Designing a minibinder against a CheW-like protein

The target is a CheW-like domain-containing protein from Neosynechococcus sphagnicola: MSQDFFYVYLRHSVKMVLPLDRTSEVISLQRGDICPIPGVAASLLGVVNQRGKLLWVLDLSDLLALPAFTTSPGLQDQLTLVVLADTAPTVGQMAVGQSERQLGCVVSALKGILPLEPDQFRGLPQKLSAASKAFLSGMAVIEKSPAAVLNVDAVLAAL

The starting design is a 91-residue helical minibinder: MDYEKIIEEFKRYIRFVKRRMFRAVNYGGDFDAESFLALAERMYKLAKRYKKELEKEDDEESEELKEILKEILKLMKKDIKKLKKLIKKAQ

The target site has two parts: a largely nonpolar loop from Cys35 to Val40, and strands bearing Val47, Val48, Asn49, Lys53, Leu54 and Trp56, linked by a turn containing Arg51 and Gly52. The binder meets this surface with its first two helices and the loop between them. All structures and binding effects here are computed, and only experiments could confirm them.

Each mutant is built on the working design, the best found so far, and compared with it. The first is F36Y, in helix 2, and the modelled interaction gets much stronger. Binder Phe36 rests against target Leu54. Tyrosine keeps that contact, and its hydroxyl allows a hydrogen bond to target Asn49, which probably explains the gain. Elsewhere, binder Leu39 picks up target Val47, while binder Glu9 loses target Pro36. F36Y is kept.

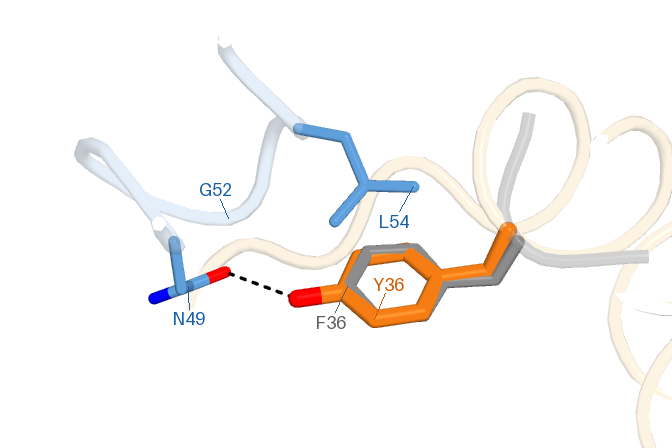
F36Y beside target Asn49, Gly52 and Leu54, with the old side chain gray, the new one orange and target residues blue. The close-ups each come from a single predicted structure, whose polar contacts are dashed; the text goes by what most predictions agree on, which may be fewer bonds.

G29E, in the binder's connecting loop, is predicted to be neutral. Neither glycine nor glutamate holds a contact with the target, so the added charge has no evident partner there. Gly29 stays.

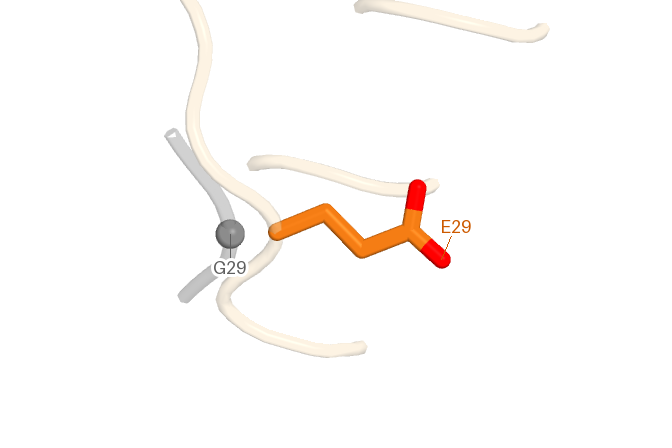
G29E, with no target residue near enough to draw.

The mutant R12V+R20D+L46Y is inferior by the score. In helix 1, Arg12 lies against target Pro36, whereas the shorter valine only grazes Cys35 and Pro36. Binder Asp20 keeps the arginine's contact with target Asn49 and adds a hydrogen bond. In helix 2, Tyr46 merely brushes target Pro38 and Gly39, where leucine sits against Pro38. Looser packing along the target loop may be responsible, but this mutant cannot separate the three effects. It is dropped.

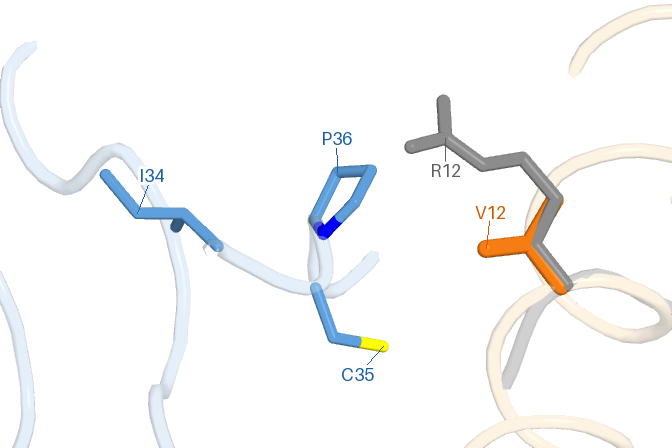
R12V near target Ile34, Cys35 and Pro36.

L46Y alone is expected to reduce affinity sharply. Here both leucine and tyrosine contact target Pro38, so no lost partner accounts for the result. Possibly the larger, hydroxyl-bearing ring fits this spot poorly. This makes L46Y a suspect in the preceding mutant's milder decline, and Leu46 remains.

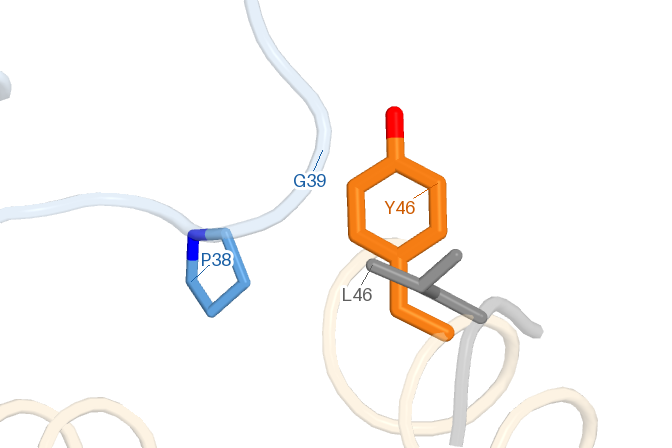
L46Y beside target Pro38 and Gly39.

With E9Y+D32Q+L46W, the modelled interaction gets much weaker. In the working design, Glu9 and Leu46 both meet target Pro38, while binder Asp32 touches target Lys53 and shares a backbone hydrogen bond with target Gly52. The mutant cannot be placed reliably on the target, so its contacts are unknown. Trouble with another large ring at position 46 is plausible but not isolated. None of these mutations is retained.

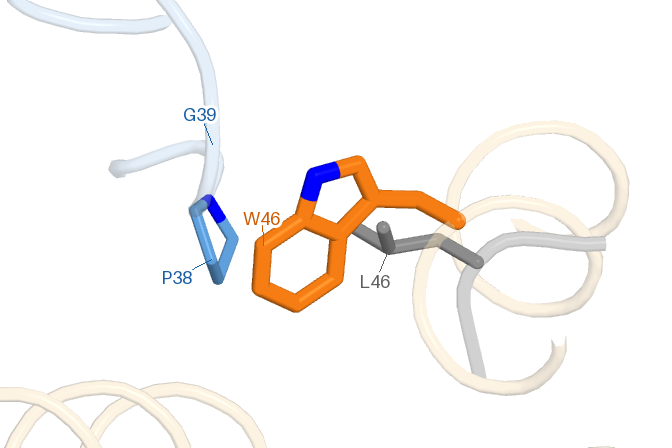
L46W with target Pro38 and Gly39.

A40T, in helix 2, is predicted to be beneficial. Neither alanine nor threonine makes steady contact with the target, but binder Glu9 regains target Pro36, and binder Tyr13 gains contacts with target Cys35 and Ile37. The effect seems indirect: the branched side chain may adjust how the helices sit together. Thr40 joins the working design.

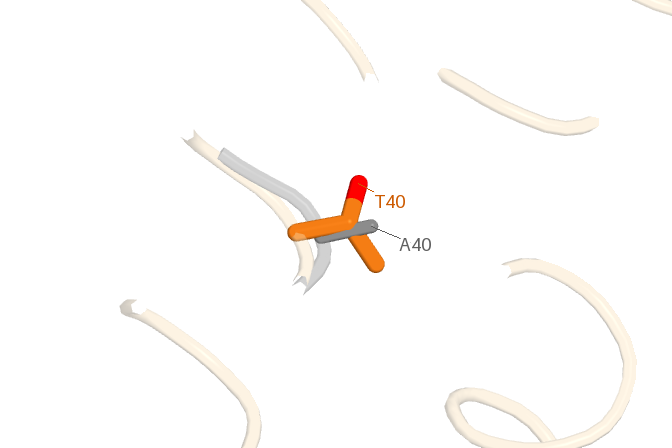
A40T, with no target residue within drawing distance.

Y36E is far inferior by the score. Binder Tyr36 supplies both packing against target Leu54 and a hydrogen bond to target Asn49, and with glutamate no trustworthy arrangement of the complex emerges. Comparing the three residues tried here suggests that the ring provides the foundation and the hydroxyl adds to it, while a flexible, charged side chain cannot substitute. Tyr36 stays.

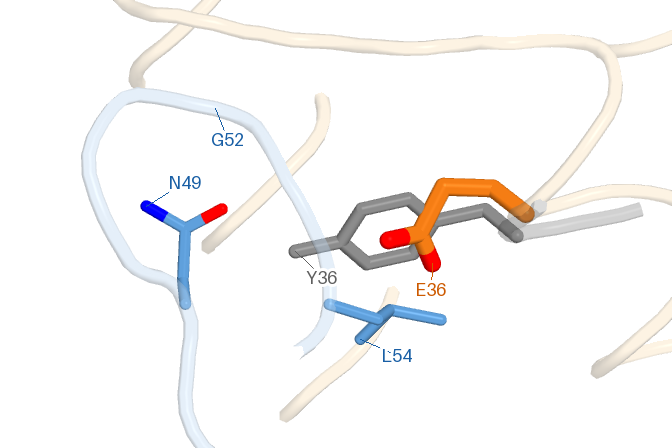
Y36E laid onto the earlier design's pose, with target Asn49, Gly52 and Leu54.

For E34A, in helix 2, expected affinity is essentially unchanged. Binder Arg12 gains a contact with target Cys35, but position 34 itself has no lasting target partner before or after. The mutation is not adopted.

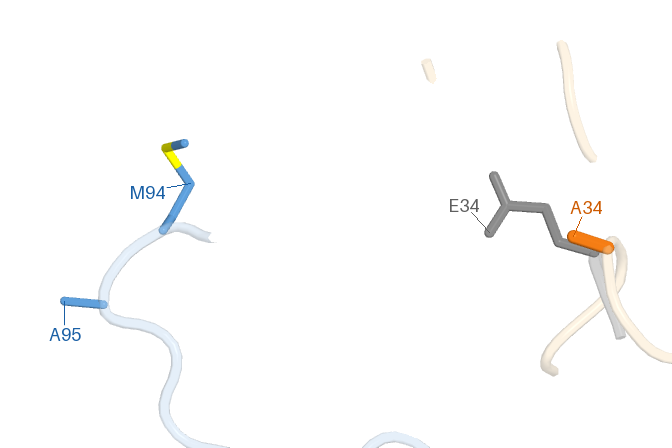
E34A with target Met94 and Ala95.

The pair D30P+S35A is expected to enhance affinity. In the binder loop, Asp30 only skims target Arg51 and Gly52, whereas proline settles against Arg51. Proline also restricts the backbone and may steady the loop. In helix 2, serine and alanine at position 35 both lightly touch target Leu54. The visible change is at position 30, but neither mutation is tested alone. Both are carried forward.

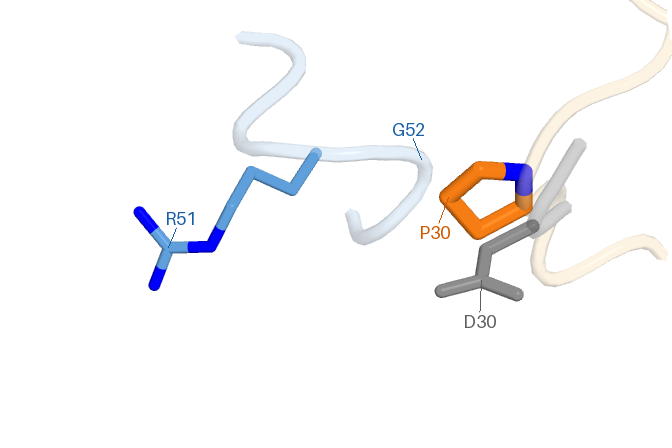
D30P beside target Arg51 and Gly52.

K84R leaves the modelled interaction about the same. It exchanges one positive side chain for another in helix 3, and neither engages the target. The working design keeps Lys84.

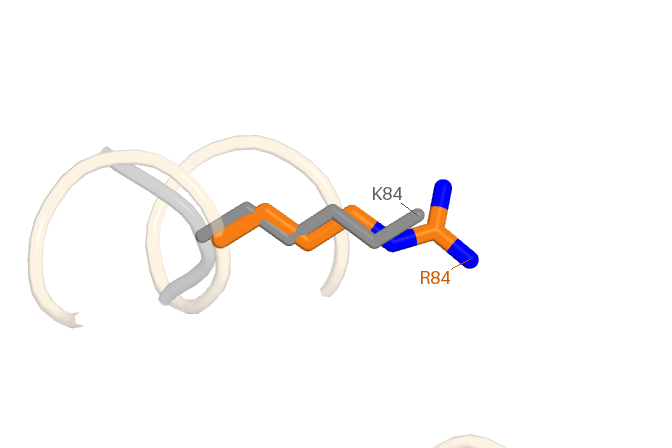
K84R, with no target residue close enough to show.

R12G+R20F+M43L is superior by the score. Binder Arg12 at this stage contacts target Pro36 and hydrogen-bonds to the backbone of target Gly32 and Ile34. Glycine gives all this up for a faint touch on target Cys35. Binder Phe20 lies against target Asn49, as the arginine does, and binder Leu43 preserves methionine's contacts with target Ile37 and Pro38. The contacts do not explain the gain, although less flexible side chains at positions 20 and 43 may cost less to immobilize. All three are kept, and the Arg12 hydrogen bonds appear dispensable in this combination.

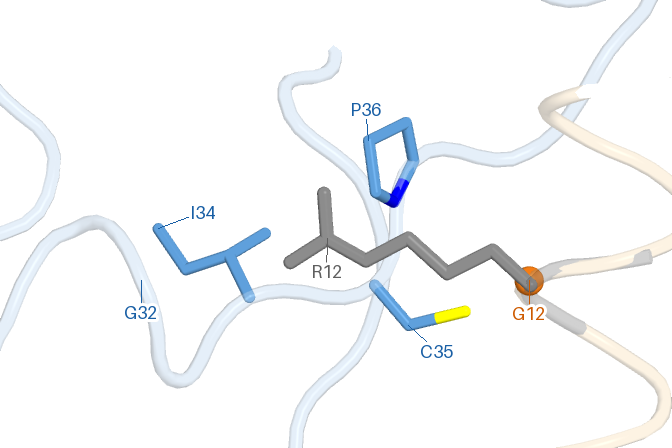
R12G with target Gly32, Ile34, Cys35 and Pro36.

In the binder loop, F31L is predicted to be neutral. Phenylalanine just reaches target Gly52, and leucine grazes both Asn49 and Gly52. Such marginal contacts probably contribute little either way, and Phe31 stays.

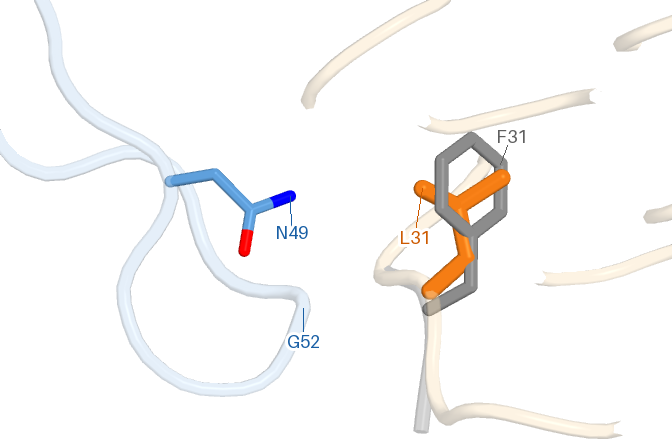
F31L near target Asn49 and Gly52.

I6L, in helix 1, is about level with the working design by the score. Leucine turns a glancing touch on target Pro38 into real packing, which shows that a fuller contact need not improve a design. Ile6 is retained.

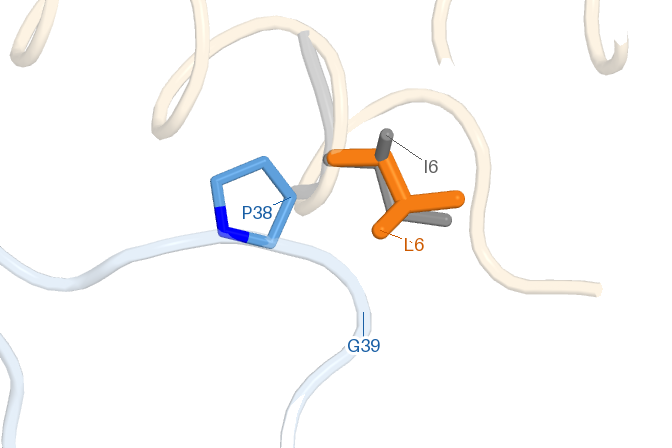
I6L near target Pro38 and Gly39.

On its own, E9Y is predicted to be deleterious. Tyrosine keeps the glutamate's contacts with target Pro36 and Pro38 and adds a hydrogen bond to the Pro36 backbone. Binder Leu39 also gains target Ile37, and binder Arg42 hydrogen-bonds to the backbone of target Pro38. However, binder Phe10, Tyr13 and Phe16 lose their contacts with target Pro38, Ile37 and Asn49, respectively. The aromatic packing along helix 1 may be worth more than the new bonds. Glu9 remains.

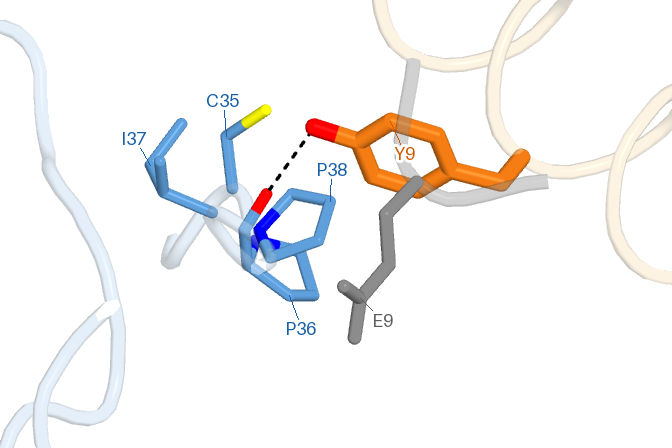
E9Y with target Cys35, Pro36, Ile37 and Pro38.

The modelled interaction gets weaker with F10I+Y13L+Y50H. Binder Ile10 scarcely reaches target Pro38, against which phenylalanine rests. Binder Leu13 preserves the tyrosine's contacts with target Cys35 and Ile37, while His50, in helix 2, loses a light touch on target Gly39. Elsewhere, binder Ala35 gains target Leu54, but binder Pro30 loses target Arg51, and binder Leu39 loses target Val47 and Trp56. The smaller side chains may let the interface shift, though no single mutation can be blamed. The mutant is set aside.

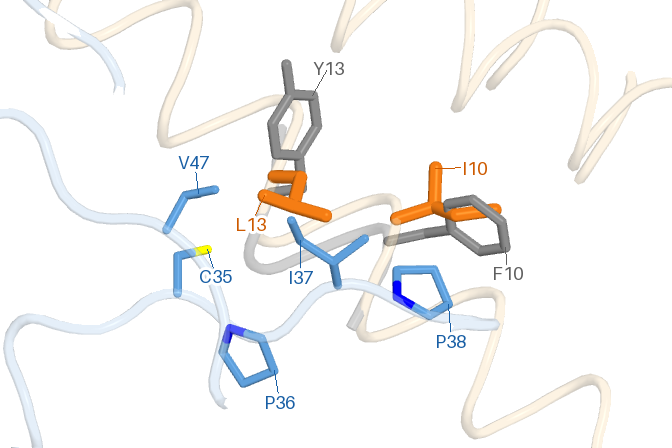
Y13L and F10I with target Cys35, Pro36, Ile37, Pro38 and Val47.

The best design overall carries R12G+R20F+D30P+S35A+F36Y+A40T+M43L. It is far superior to the start by the score, and its interface is predicted with confidence. Its sequence is: MDYEKIIEEFKGYIRFVKRFMFRAVNYGGPFDAEAYLALTERLYKLAKRYKKELEKEDDEESEELKEILKEILKLMKKDIKKLKKLIKKAQ

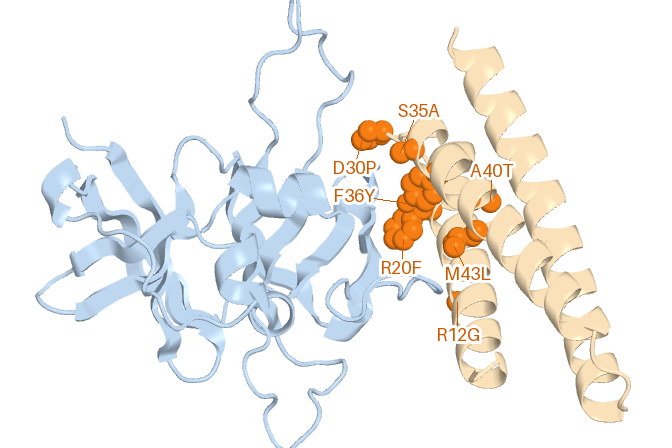
The final complex, with the target pale blue, the binder pale orange and side chains that differ from the start as orange spheres.

Against this target, the predictions favor broad nonpolar packing with a few well-placed hydrogen bonds. The clearest preference is for tyrosine at binder position 36, covering target Leu54 while bonding to Asn49. Binder Phe16, Phe20 and Leu39 provide further aromatic and aliphatic cover for the target strands. At the target turn, binder Pro30 meets Arg51, and the backbone of binder Asp32 bonds to Gly52. The target loop from Cys35 to Pro38 is held by binder Glu9, the rings of Phe10 and Tyr13, and leucines at positions 43 and 46. Threonine at binder position 40 seems to help indirectly, while Gly12, Phe20, Pro30, Ala35 and Leu43 are supported only in combinations.

The predictions disfavor glutamate at binder position 36, a large aromatic at 46, tyrosine at 9, and shrinking the aromatics at 10, 13 and 50 together. They favor adding a hydrogen bond where the surrounding packing is largely preserved.